The target is an SMI1/KNR4 family protein from Bacillota.

Target sequence: MDVAYIIDLLRKDDVTLTPGLSTQEITEVEDRYDIHFPPDLRELLMNVLPIGKSFIPWRDTSPQRMGVIWERLNWPLEGMIFDVEQNIFWPSEWGERPTDLQEAIDTCKREFLHVPKLIPIYGHRYIPEQPCEEGNPVFSVYQTDIIVYGESLQEYFKQEFGEKTYEQIDFEAVKTVRFWSDLCS

Starting binder: MSRELNLLRIPVADENGKIQGVVTVDKGKYSSNISEIIHQHLKDGDGYLTLEEVIEILKKHPKKIF

Here is the predicted structure of the unmutated complex.
């Protein structure tokens, strides 16, 4: 991953950039939100912290900004529950769907604890926490309509902030991620 | 399952962000990239479209017939 190239894309798009997170700040964020940044996202965030409406305010510990971060972290689960309720969503790996709606929601919440966590990058774009390695795909998440939005973190930035189009995604280069890749359309 | 039915359920909000209802989209009636187009309009953390916005998106992206 070429961090300088990503920073150049962000500058050309007039994104406000702040200094990257220190090692101590990374540890504090990971402890606060019970997450673990993949190596490539960790490297990017240690070199630069972009700020703005759709960016994640990782450094900010105000109650308002912590609330925003928690809402973004919870978006995939809340969207999944919406589809359990409103779109008859039920993966076969969860077994037979209970007839009681609250029991179905509770099963969804329990099963969700065992899937790779999704770490927000920008808007509703997420990178999976697992496997904890470079080159995980970036997903765009809306309820259970999950789409690949980048083969890797760098390819994602080329697409979101550069000239790469969705049609230029090399889907054969996309790493398979447990659970989430099965939901991709 | 929703992905097997090719349906997307879109909550719609008024101009103040209050949820007004749900629109069901049969993705098979629209362009093959309709999900990507919808996801582009949902960049914000609170992620809701108005009914008018959903209708405008759908009108612009019918399924092409050759």

All structures and binding changes described here are computed predictions, not laboratory measurements.

Problem: What does editing Glu36 to Asp, in the binder's helix, do to the starting design?

Solution: It is predicted to weaken binding. Glu36 rests against the target's Ile147 and Tyr166, and the shorter Asp may reach them less well, although the variant cannot be placed reliably enough to tell. The starting design stays.

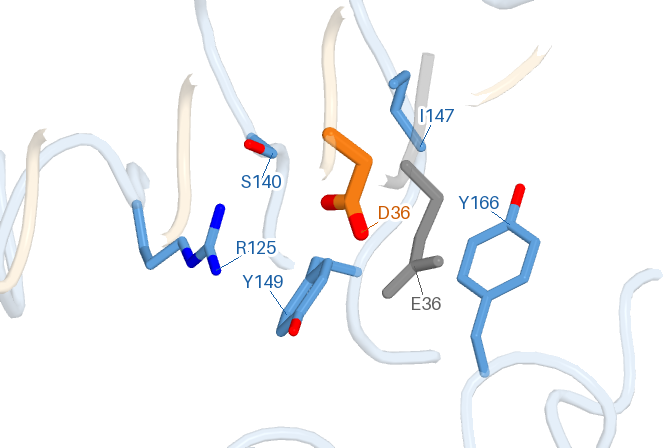
Glu36 to Asp, with the old side chain in gray, the new one in orange, and target residues including Ile147, Tyr149 and Tyr166 in blue. Dashes in these pictures mark polar contacts in a single prediction; some don't hold up in repeat predictions, and the text doesn't count them.

Problem: How do two helix edits, Gln40 to Leu and Asp44 to Glu, fare together?

Solution: The variant scores far below the starting design and is dropped. Gln40 only grazes the target's Arg125 and Tyr149, and Asp44 its Lys53 and Ser54. Such light contacts do not explain the loss, and the variant's position on the target is uncertain.

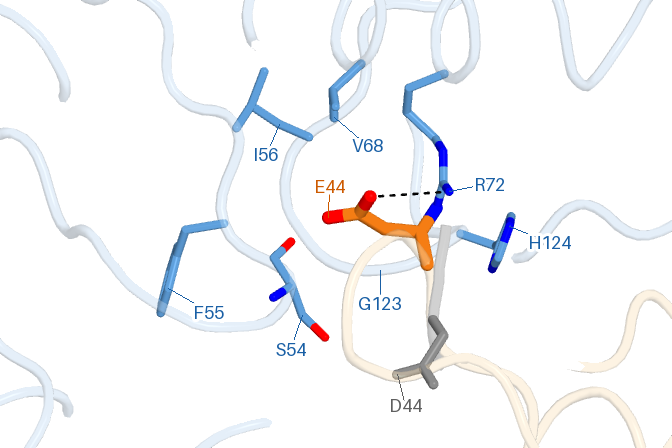
Asp44 to Glu, with target residues including Ser54, Arg72 and His124.

Problem: What follows from editing the binder's loops, Met1 to Arg and Lys27 to Asn?

Solution: A weaker binder is expected, so neither edit is kept. Lys27 forms a salt bridge with the target's Asp145, which neutral Asn cannot replace. Neither new residue holds a lasting contact, and the binder shifts, taking its Leu8 off the target's Tyr142 and Asp145. The lost charge pair may contribute, but this step does not isolate it.

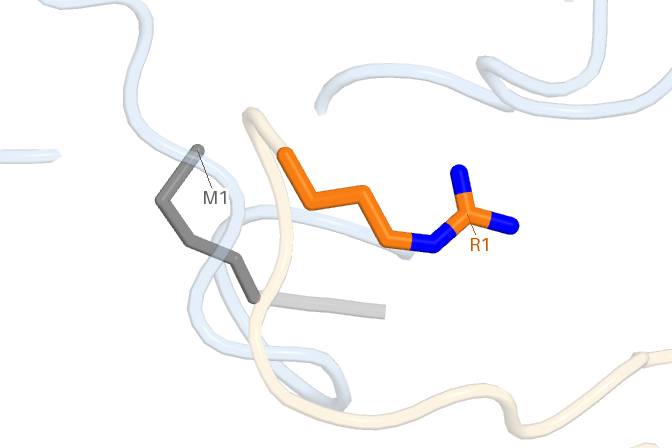
Met1 to Arg, with the old binder overlaid on the new pose and no target residue near enough to draw.

Problem: What happens with Arg9 to Gln in the binder's first strand and Glu36 to Phe in its helix?

Solution: The pair scores about level with the starting design, which stays. Gln9 trades arginine's hydrogen bonds to the target's Gln86 for one to Asn87. Phe36 keeps the contacts with the target's Ile147 and Tyr166 and adds Tyr149. Alongside the Asp result, this suggests that reach matters more than charge at position 36.

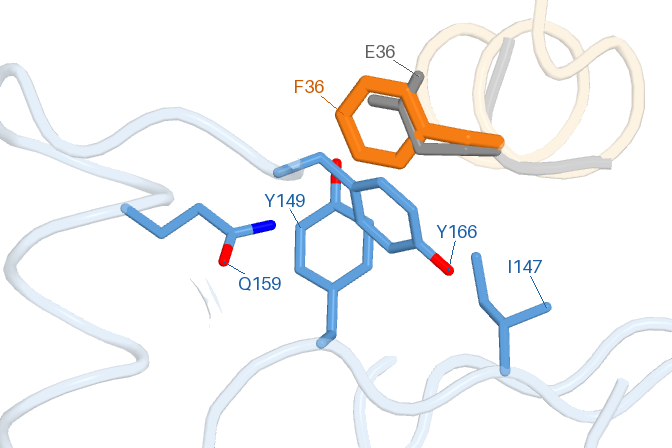
Glu36 to Phe, with the target's Ile147, Tyr149, Gln159 and Tyr166.

Problem: How does the single helix edit Lys43 to Phe compare with the starting design?

Solution: It is predicted to bind far better. Lys43 forms a salt bridge with the target's Glu160, whereas Phe43 lies against Ser54, Tyr122 and Gly123. Covering this patch with a flat, nonpolar ring is probably worth more than a charge pair competing with water. The edit is carried forward in the best design so far.

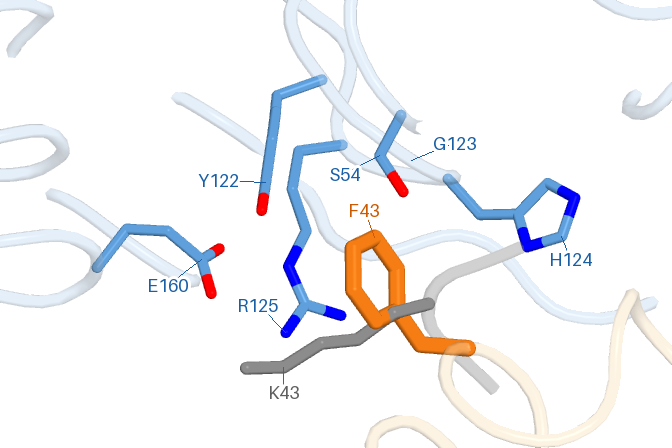
Lys43 to Phe, with target residues including Ser54, Tyr122, Gly123 and Glu160.

Problem: What is the effect of Leu8 to Met in the first strand, together with Leu42 to Pro in the helix?

Solution: The variant scores below the best design so far and is set aside. Met8 keeps leucine's contact with the target's Tyr142 but not Asp145, while Pro42 loses Tyr142. The binder moves, and its Arg9 lets go of the target's Gln86 and Asn87. Proline lacks a backbone amide hydrogen and may distort the helix, though either edit could be responsible.

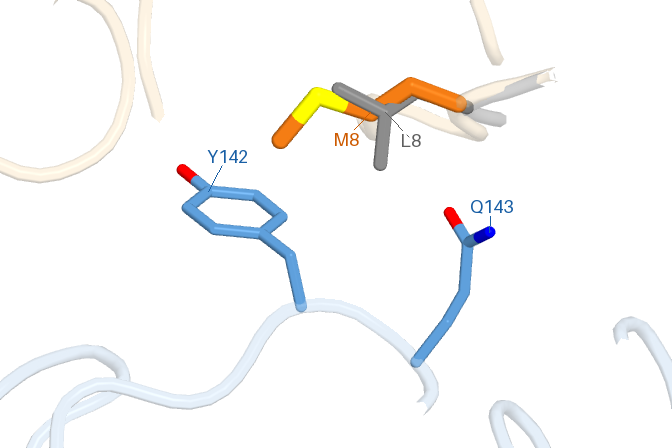
Leu8 to Met near the target's Tyr142 and Gln143, with the old binder overlaid on the new pose.

Problem: What comes of Leu5 to Lys in a binder loop and Val22 to Ile in the second strand?

Solution: Together they are predicted to strengthen binding, and both are kept. Val22 only brushes the target's Phe82, while Ile, one carbon larger, settles against both Phe82 and Gln86. Position 5 exchanges a faint contact with the target's Leu183 for faint ones with Asp182 and Cys184. Fuller packing at position 22 is a plausible cause, but a positive charge near Asp182 may also help.

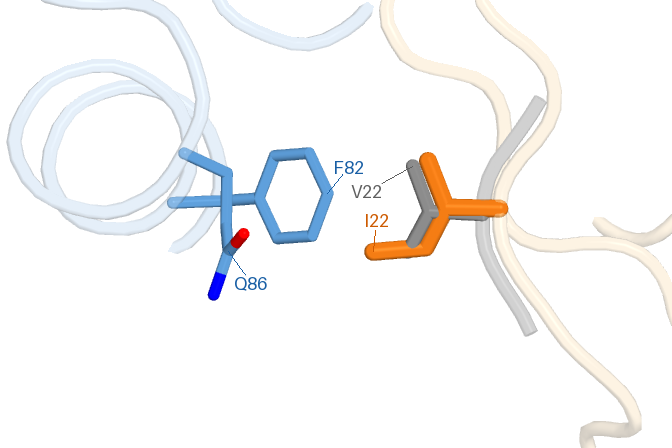
Val22 to Ile, with the target's Phe82 and Gln86.

Problem: How does the binder respond to Met1 to Val at its tip and Ser35 to Glu in its helix?

Solution: It is predicted to bind far worse, and both edits are discarded. Met1 hardly meets the target, but Ser35 donates a hydrogen bond to the target's Asp145. A larger, negative Glu could crowd and repel that aspartate, though no dependable pose is available to check this.

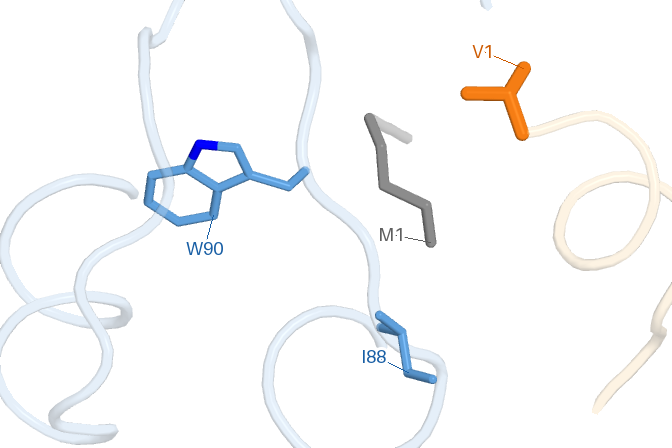
Met1 to Val near the target's Ile88 and Trp90, with the variant overlaid on the earlier design's pose.

Problem: Where do Leu7 to Ile in the first strand and Leu42 to Val in the helix leave the design?

Solution: It scores above the best design so far and takes its place. Ile7 preserves the backbone hydrogen bond to the target's Asn87. Val42 keeps the target's Tyr142 and adds Trp75, and the binder's Ile38 now also meets Tyr142. A compact nonpolar side chain may fit these rings more snugly, but the two edits share the credit.

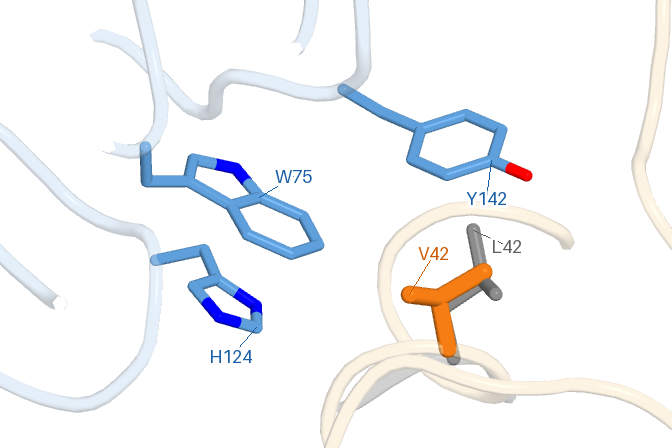
Leu42 to Val, with the target's Trp75, His124 and Tyr142.

Problem: What if the helix is now edited from Phe43 to Lys, restoring the starting residue?

Solution: A far weaker binder is expected, so Phe43 stays. The ring's packing against the target's Ser54, Tyr122 and Gly123 gives way to glancing contacts, and Lys43 does not recover its salt bridge to Glu160. Single edits in both directions now favor the ring.

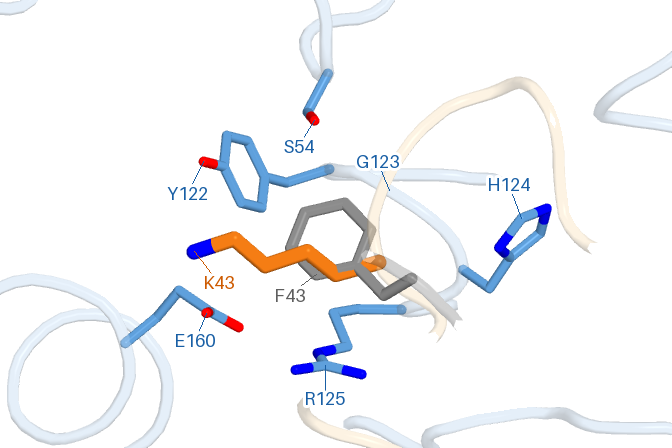
Phe43 to Lys, with target residues including Ser54, Tyr122, Gly123 and Glu160.

Problem: What do Ile10 to Tyr in the first strand and Lys27 to Arg in a loop do together?

Solution: They are predicted to weaken binding greatly and are not kept. Tyr10 lies against the target's Tyr142, which Ile10 only skims, and Arg27 retains the salt bridge to Asp145. However, the binder shifts, and its Ile7 loses the backbone hydrogen bond to the target's Asn87. The bulkier side chains may fit only at the expense of the strand's alignment.

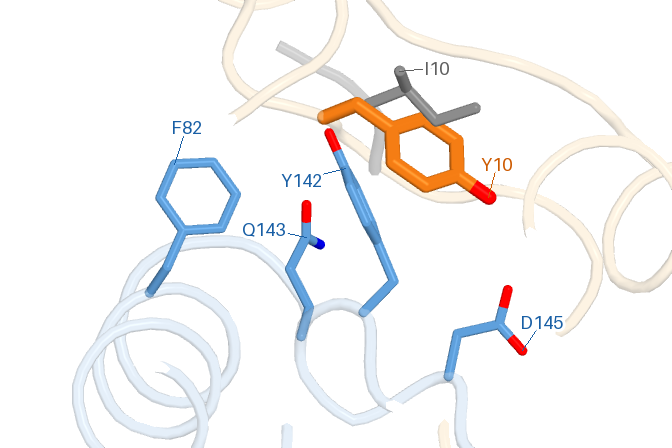
Ile10 to Tyr, with the target's Phe82, Tyr142, Gln143 and Asp145.

Problem: How does a step with two loop edits, Lys27 to Tyr and Gly47 to Leu, turn out?

Solution: It scores far below the best design so far, which stands. Leu47 gains packing against the target's Arg72, Trp75 and His124, where glycine offers little, but Tyr27 gives up the salt bridge to Asp145. The binder's first strand also loses hydrogen bonds to the target's Gln86 and Asn87. These losses seem to outweigh the added surface.

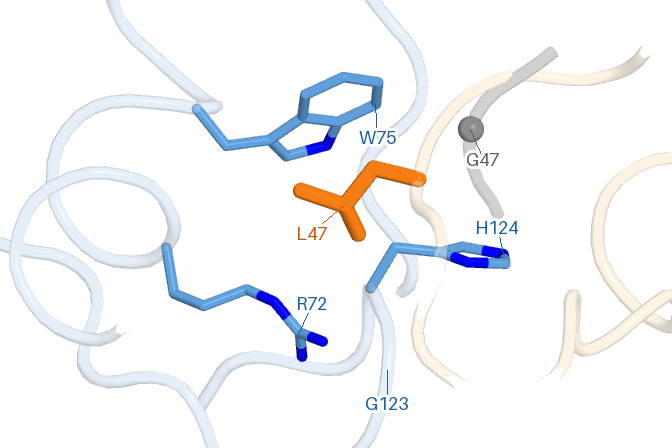
Gly47 to Leu, with the target's Arg72, Trp75, Gly123 and His124.

Problem: What results from Ile22 to Phe in the second strand and Val42 to Ser in the helix?

Solution: This variant is predicted to bind far worse and is dropped. Phe22 meets the same target residues as Ile, Phe82 and Gln86, while Ser42 keeps Tyr142 but loses Trp75. Small, polar serine probably covers those rings poorly, though the bulk of Phe22 may also carry a cost.

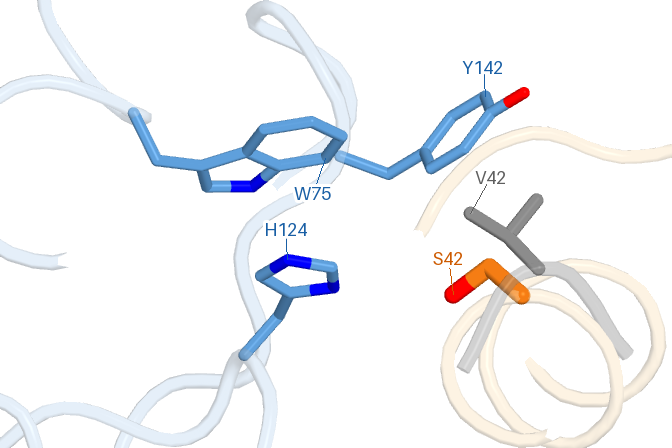
Val42 to Ser, with the target's Trp75, His124 and Tyr142.

Problem: How do Ser2 to Ala in the binder's opening loop and Arg9 to Met in its first strand fare?

Solution: The pair is expected to give a weaker binder, and neither edit is retained. Position 2 stays at the fringe of the interface. Met9 keeps the target's Asn87 and Gln143 and adds Phe82, but its side chain cannot donate arginine's hydrogen bond to the Gln86 backbone. Since Gln9 was tolerated earlier, a hydrogen-bonding side chain may be what suits this position.

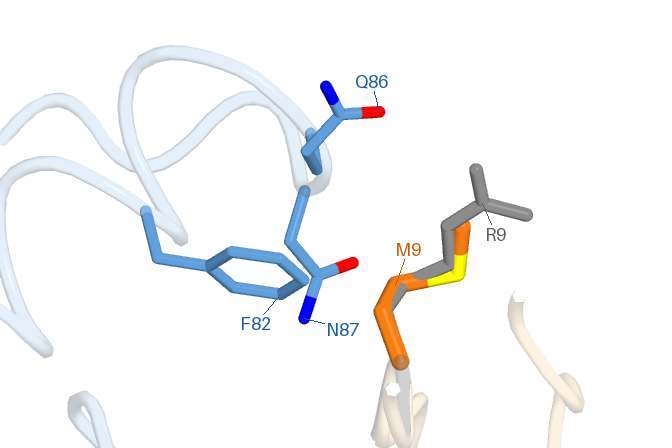
Arg9 to Met, with the target's Phe82, Gln86 and Asn87.

Problem: What about Ser2 to Lys in that same loop, with Ile7 to Thr in the first strand?

Solution: The variant scores below the best design so far and is not carried forward. Lys2, like Ser, only grazes the target around Ile88, and Thr7 keeps the backbone hydrogen bond to the target's Asn87. The contacts leave this loss unexplained.

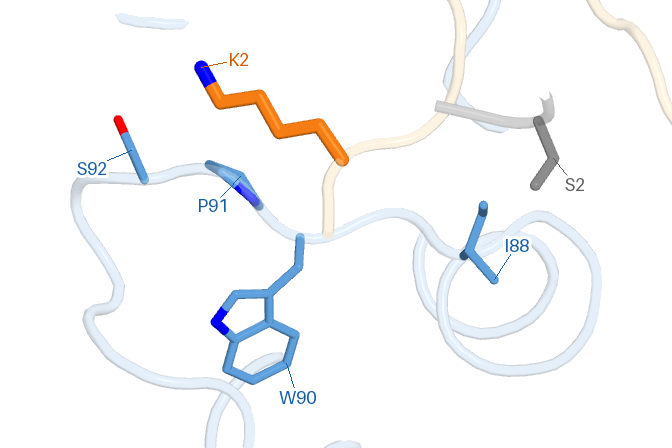
Ser2 to Lys near the target's Ile88, Trp90, Pro91 and Ser92, with the old binder overlaid on the new pose.

The best design overall carries Leu5 to Lys, Leu7 to Ile, Val22 to Ile, Leu42 to Val and Lys43 to Phe, and is predicted to bind far better than the starting design.

Final binder: MSREKNILRIPVADENGKIQGIVTVDKGKYSSNISEIIHQHVFDGDGYLTLEEVIEILKKHPKKIF

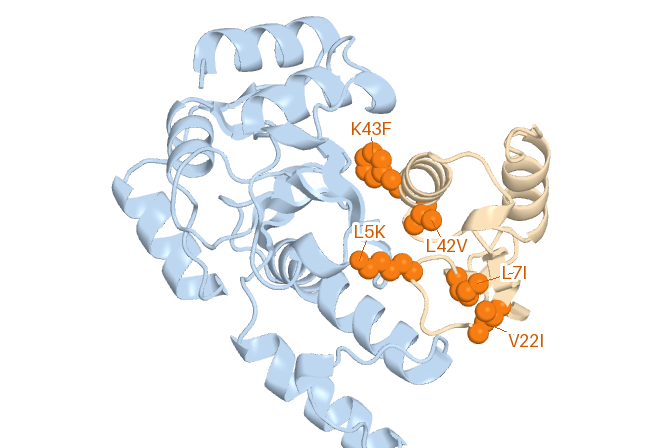
The final complex, with the target in pale blue, the binder in pale orange and the side chains that differ from the start as orange spheres.

The predictions favor a binder that covers the target's aromatic patches with nonpolar side chains of fitting size. The clearest case is Phe43 against the target's Ser54, Tyr122 and Gly123. Paired edits also support a compact Val42 against the target's Trp75 and Tyr142, and Ile22 against its Phe82.

Polar contacts center on the target's Asp145, which pairs with the binder's positive Lys27 and accepts hydrogen bonds from Ser35 and the closely packed His39. The binder's first strand holds the target's Gln86 and Asn87 through the Arg9 side chain and the backbone of position 7. Binder position 36 appears to need enough length to reach the target's Ile147 and Tyr166.

The predictions disfavor Lys at binder position 43 and Asp at 36. Less certainly, because these edits come in pairs, they also disfavor Pro or Ser at 42, Glu at 35, replacing Lys27, and added bulk that costs the first strand its hydrogen bonds.